Side-chain changes in a minibinder against MutT

The starting design is an 80-residue minibinder that lays its third helix across the DNA mismatch repair protein MutT from Actinomycetes. All structures and binding effects described here are computed, and none is measured.

Target sequence: MDYIAKLRALVGTMPLLLPGTSVLVSDEEGRLLLVRRAECGTWGLPGGFMEPGETLAETGVREVREETGLEVGSMALLDVFSGPEYFAVCPNGDEVHNVTAAYTAVVSSGELHIDQVEVSTAEFFPLDSLPEDLFVPERPIIERYLADSARQRAGTHLAATRARPAR

Starting binder: VEELRRAVEEIKRDYDEAVANGGDKSRFERIYDRAEALGREIRAAKRNGEDISSADYYALMYDRVVMANRAFYLIRRLSQ

Here is the predicted structure of the unmutated complex.
């Protein structure tokens, strides 16, 4: 029985406050990896809850590997996301207040291998073509990533071609 | 883009007022619906060729989705 299952056996349906990791995995083309959850059918980031003895980065690497078969490198903290906007209701009705460390990472090796139990499919999406049915507590994390990525691309472009004056 | 920024700020103010004054479930449902509708309006504006930078577009989308999710949380609390 995993840690969360043991905890549920003790506390029942009490809302839990749990730390976890979500990983914004990019490929060489700058596309973002999303996974489709078998249980709810929505798209989200690979990731999950921290197990005892792990760092948050280790949780992220483990969850990407378990869910998609991919190995990732260059794990960098984007931010820690907490508050009521990260509250989730699981398909079974369980309530979780998420404290999520979000990391950016790049694919280092492997090919997509989906277990078809927790994750029904995984796909790399161009950043301008993400699916609309995103898992609710990950929507703000994804939008923050998209905003930061667009700013970085604009900054890189401006540095290469001369900065435009601010209006 | 200023109209869209004003719309986001109006939702933020409505949310803050509802929290401060003990707004009921239906008020937060209305806030949720407005935030989701605003997301569609922002997307439509970009699609229709409005001059919105990608950075501004995603920042507006971030702000409105935070309001939607905060409203959702309170809707859930007030349903229990």
């Amino acid at each position: 029985m995993d840690y969360i299952a043991k905890l549920r056996a003790l506390v029942g349906t009490m809302p839990l406050l749990l730390p976890g990791t979500s990983v914004l995995v990019s490929d060489e083309e700058g596309r973002l990896l999303l996974v489709r959850r078998a249980e709810c059918g929505t798209w989200g980031l690979p990731g999950g809850f921290m197990e005892p003895g792990e760092t948050l980065a280790e949780t992220g690497v483990r969850e990407v590997r378990e869910e998609t078969g991919l190995e990732v490198g260059s794990m960098a903290l984007l931010d820690v996301f907490s508050g009521p906007e990260y509250f989730a209701v699981c398909p079974n009705g369980d309530e979780v207040h998420n404290v999520t460390a979000a990391y950016t990472a790049v694919v280092s090796s492997g090919e997509l291998h989906i277990d078809q139990v927790e994750v029904s499919t995984a796909e790399f999406f161009p950043l301008d073509s993400l699916p609309e049915d995103l898992f609710v507590p990950e929507r703000p994390i994804i939008e923050r990533y998209l905003a930061d990525s667009a700013r970085q691309r604009a900054g890189t472009h401006l540095a290469a071609t001369r900065a435009r004056p601010a209006r | 883009v200023e109209e869209l920024r004003r719309a986001v700020e109006e939702i933020k103010r409505d949310y803050d007022e509802a929290v401060a004054n003990g707004g009921d479930k239906s008020r937060f449902e209305r806030i949720y619906d407005r935030a989701e509708a605003l997301g569609r309006e922002i997307r439509a504006a970009k699609r229709n060729g409005e001059d919105i930078s990608s950075a501004d577009y995603y920042a507006l989308m971030y702000d409105r989705v935070v309001m939607a999710n905060r409203a959702f949380y309170l809707i859930r609390r007030l349903s229990q």

Binder Y58, M61, Y62 and V65 sit against a helical stretch of the target, from R139 to A147. Binder V66, N69 and R70 gather around target loop residue E85. Farther along, binder F72, Y73, R76, R77 and Q80 face the target strands carrying F87, V89, E95 and H97.

Step 1 is R76Y, and by the model's reckoning the variant is a much stronger binder than the start. The arginine lies against target F87 and V89 and forms a salt bridge with E95. Tyrosine touches all of these and hydrogen bonds to E95, while binder F72 eases off target F87 and binder R77 loses its bridge to E95. An aromatic ring probably suits this hydrophobic patch better, with the hydroxyl still serving the carboxylate. R76Y is carried forward.

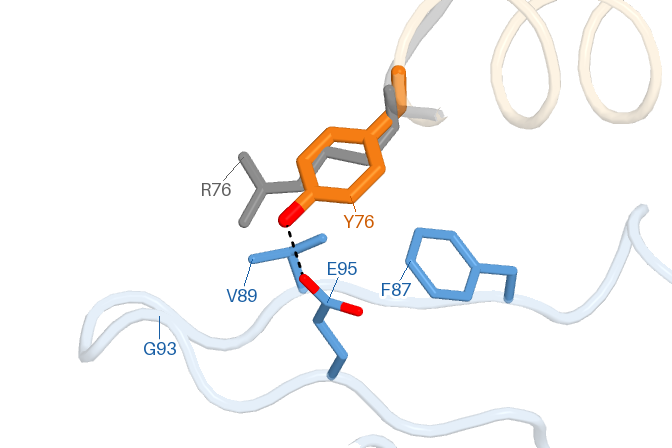
R76Y beside target F87, V89 and E95, with the old side chain gray, the new one orange and target residues blue. Each close-up shows one of several predicted models, with close polar atoms joined by dashes; a bond that most other predictions lack is treated as absent in the text.

In step 2 the binder takes on Y62T, and its predicted engagement with the target is badly impaired. The tyrosine rests against target P140, E143 and R144, whereas the threonine variant cannot be placed reliably. A short side chain probably cannot cover the proline and the carbon stems of its charged neighbors.

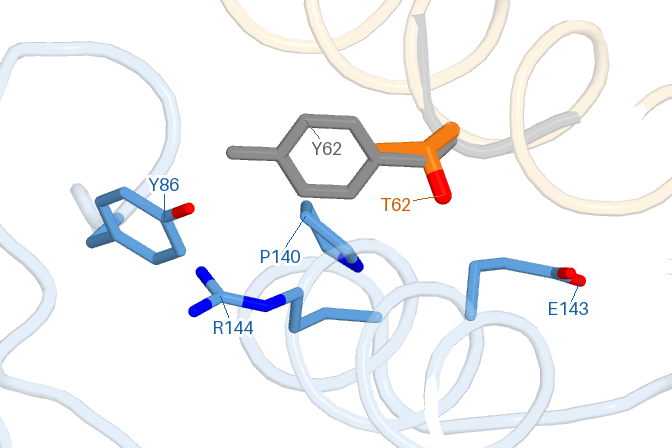
Y62T with target Y86, P140, E143 and R144.

Introducing Y62V in step 3 sharply decreases predicted affinity. Valine still reaches target E143 and R144 but lets go of P140, and binder Y58 replaces A55 against target A150. Hydrophobic character alone seems insufficient at 62.

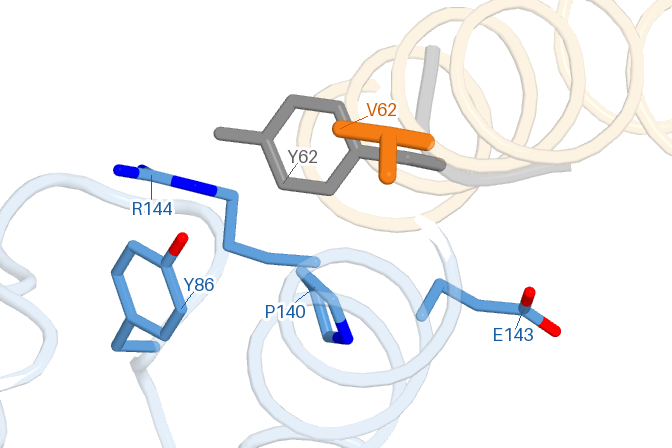
Y62V near target Y86, P140, E143 and R144.

Step 4, A55G, pushes modelled binding far downward. In the running best, this alanine early in helix 3 nestles against target A150 and R151, while glycine makes no lasting contact. Losing the methyl group may cost both packing and helix stability.

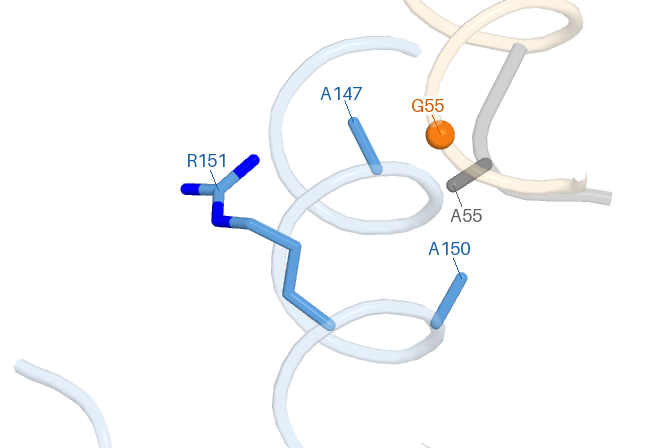
A55G opposite target A147, A150 and R151.

Step 5, Y62M vs. the running best: much weaker, as computed. The ring's contacts with target P140, E143 and R144 give way to an uncertain binding arrangement. Methionine has more reach than valine, so the shape of tyrosine probably matters too.

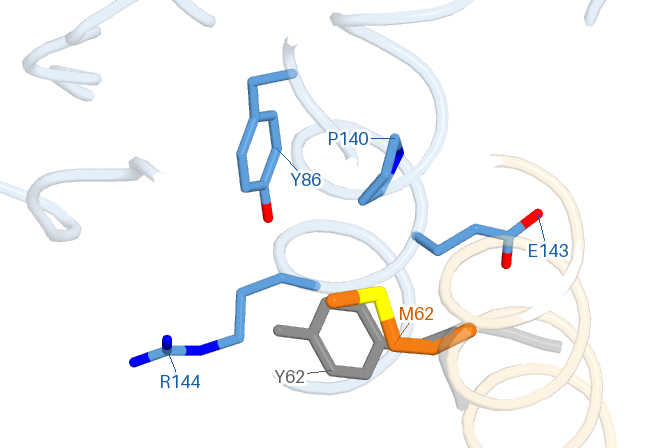
Y62M alongside target Y86, P140, E143 and R144.

If V65W is made, as in step 6, binding is expected to be far poorer. Valine fits against target R139 and P140. Tryptophan touches target E85, Y86, V136 and P140, but the binder shifts. Its R70 picks up target P84, its A55 leaves target A150 and R151, and its M61 leaves target E143. The bulky ring appears to lever the early part of the helix away.

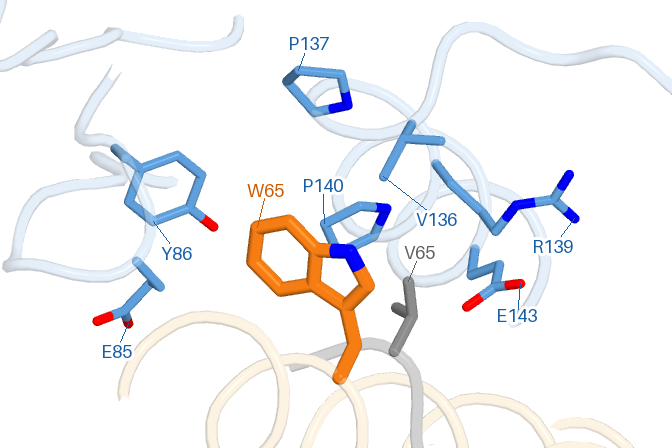
V65W among target E85, Y86, V136, R139 and P140.

Step 7 is Y76L, which the model rates a much weaker binder than the running best. Tyrosine covers target F87 and V89 and hydrogen bonds to E95, and with leucine no dependable placement emerges. The site may need a long side chain with a polar tip, which both tyrosine and arginine offer.

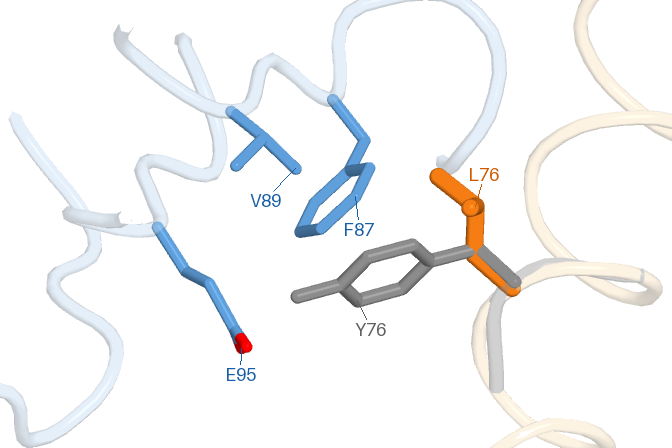
Y76L laid onto the earlier design's pose, with target F87, V89 and E95.

With Y58F in step 8, engagement is predicted to be severely impaired. Phenylalanine keeps the tyrosine's contacts with target L146 and A147, and the only loss is binder A55 against target A150. The hydroxyl has no evident hydrogen-bond partner, so the contacts do not explain a drop this large.

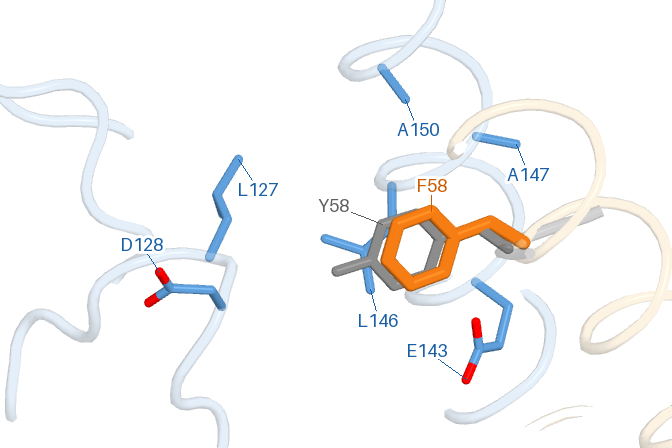
Y58F with target L127, D128, L146, A147 and A150.

Introducing N69Q in step 9 greatly lowers computed affinity. Asparagine leans on target E85 and hydrogen bonds to the backbone of E85 and V136, while the glutamine variant has no well-defined position. Backbone partners have little freedom to adjust, so an extra methylene plausibly puts the amide out of register.

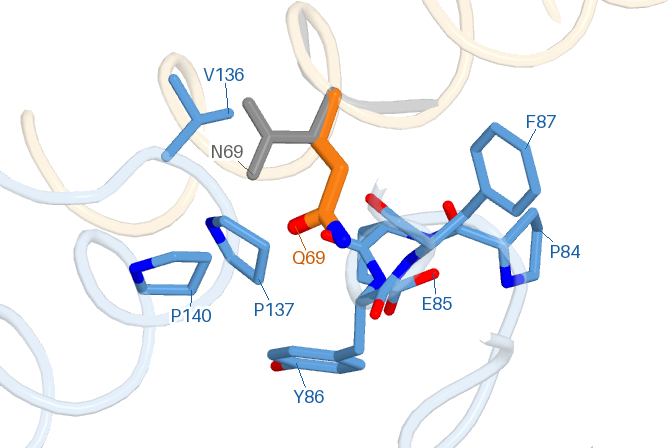
N69Q overlaid on the earlier design's pose, near target E85, Y86, V136 and P137.

Step 10, N69G, sends predicted binding steeply downward. Glycine has no side chain to reach the backbone of target E85 and V136, and the model cannot settle on a complex. This suggests that the asparagine's hydrogen bonds help locate the helix.

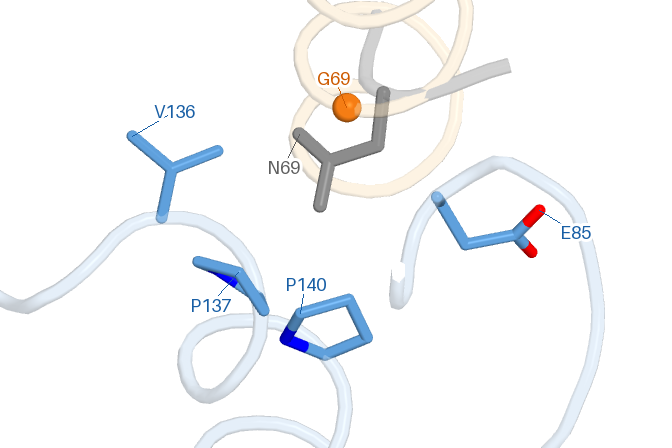
N69G with target E85, V136, P137 and P140.

Step 11, Y73M, comes out far weaker than the running best in the prediction. Tyrosine lies against target P84, F87 and H97, and with methionine the binder's placement becomes doubtful. Those cyclic side chains probably favor a flat aromatic partner over a flexible chain.

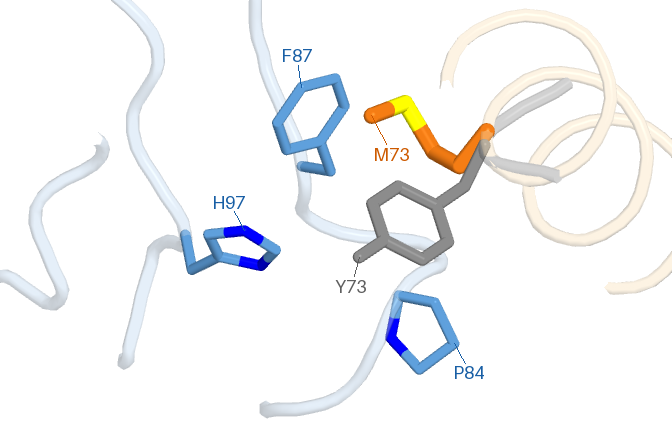
Y73M laid onto the earlier design's pose, beside target P84, F87 and H97.

If F72I is made, in step 12, binding is expected to be much poorer. Phenylalanine only grazes target F87, yet the isoleucine variant finds no convincing fit. Direct contacts do not account for this, though a beta-branched residue might disturb the binder's own packing.

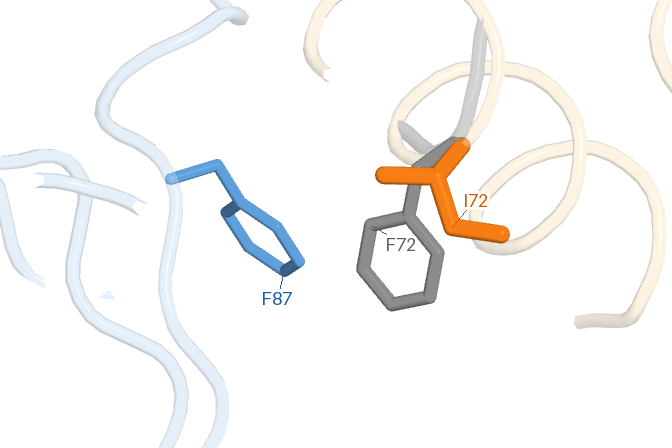
F72I superimposed on the earlier design's pose, with target F87.

Step 13 is M61H, and by the model's reckoning it gives a stronger binder than the running best. Histidine rests against target E143, as methionine does. Elsewhere, binder Y62 loses touch with E143, and binder R64 comes near the like-charged target R139. A polar ring may be a better neighbor for glutamate, but the contacts offer no clear explanation. M61H joins R76Y in the running best.

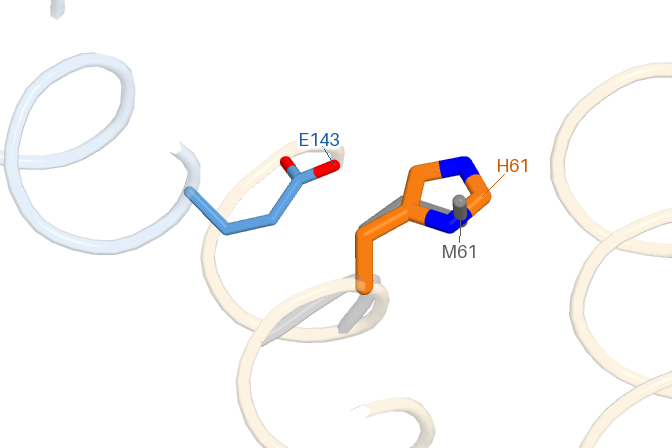
M61H next to target E143.

When the binder takes on R70E in step 14, its modelled engagement is heavily impaired. Arginine lies along target E85 and forms a salt bridge with it, whereas the glutamate variant has no trustworthy bound position. Turning attraction into repulsion is the likely cause.

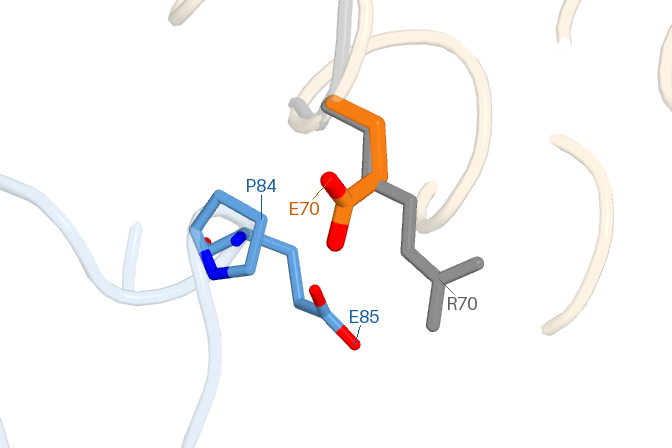
R70E laid onto the earlier design's pose, near target P84 and E85.

Introducing Y62W in step 15 strongly decreases predicted affinity. Tyrosine now touches target P140 and R144. Tryptophan keeps these and adds target F81 and E143, and binder R77 regains its salt bridge with target E95. The added contacts do not explain the loss. Taken with threonine, valine and methionine, the result suggests a site tuned to tyrosine's size and shape.

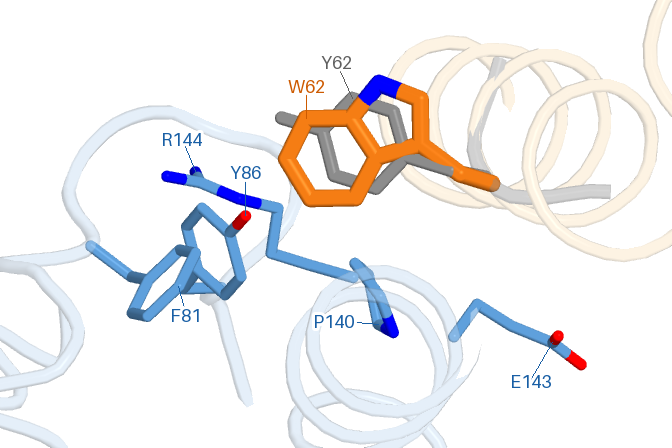
Y62W among target F81, Y86, P140, E143 and R144.

Step 16, N69M, drives computed binding a long way down. Methionine cannot reproduce the asparagine's hydrogen bonds to the backbone of target E85 and V136, and the complex is left poorly defined. As with glutamine and glycine, what seems to be missing is an amide at a suitable distance.

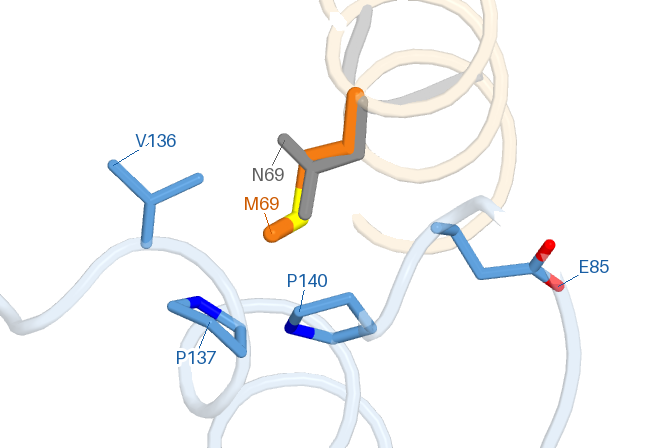
N69M overlaid on the earlier design's pose, with target E85, V136, P137 and P140.

Step 17, Y76R vs. the running best: predicted to be weaker. This restores the starting residue with binder H61 in place. Like tyrosine, arginine touches target F87, V89 and E95, with a salt bridge replacing the hydrogen bond, and binder F72 gains contact with target V89. The ring again seems worth more than the charge, and Y76 stays.

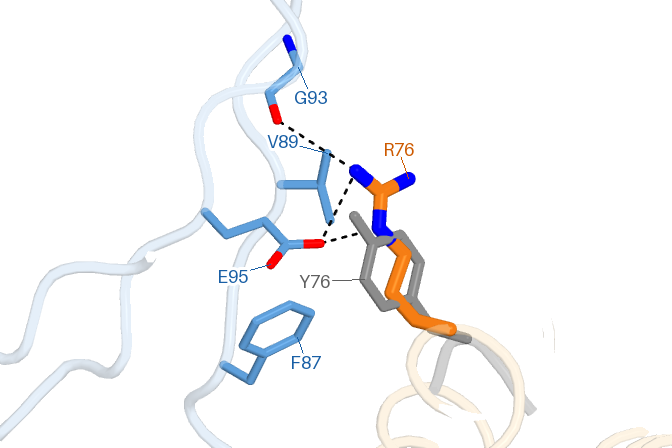
Y76R beside target F87, V89 and E95.

The best design overall is M61H/R76Y, which is predicted to bind far better than the start and has a confidently modelled interface.

Its sequence: VEELRRAVEEIKRDYDEAVANGGDKSRFERIYDRAEALGREIRAAKRNGEDISSADYYALHYDRVVMANRAFYLIYRLSQ

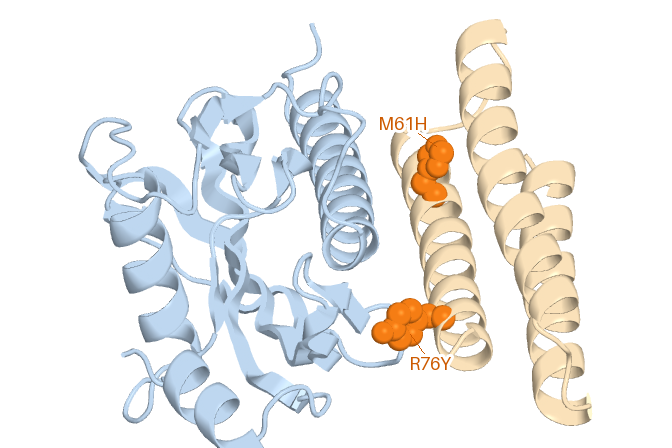
The whole final complex, with the target pale blue, the binder pale orange and the M61H/R76Y side chains as orange spheres.

Against this target, the predictions favor a helix that spans the strands, the E85 loop and the helical patch. At the strands they favor tyrosines, with binder Y73 against target P84, F87 and H97, and binder Y76 covering target F87 and V89 while hydrogen bonding to E95. Binder F72 is preferred to isoleucine despite its slight contact. At the loop they favor the short amide of binder N69 for the target backbone and the positive charge of binder R70 for target E85.

Along the helical patch, the preferred binder residues are a compact valine at 65, tyrosines at 58 and 62, histidine at 61 facing target E143, and alanine at 55. The predictions argue against glycine at 55 or 69, a longer side chain at 69, tryptophan's bulk at 65, a negative charge at 70, and nonaromatic replacements for the tyrosines at 62, 73 and 76. Even the aromatic swaps at 58 and 62 fare badly, so neither close resemblance nor extra contact guarantees better predicted binding.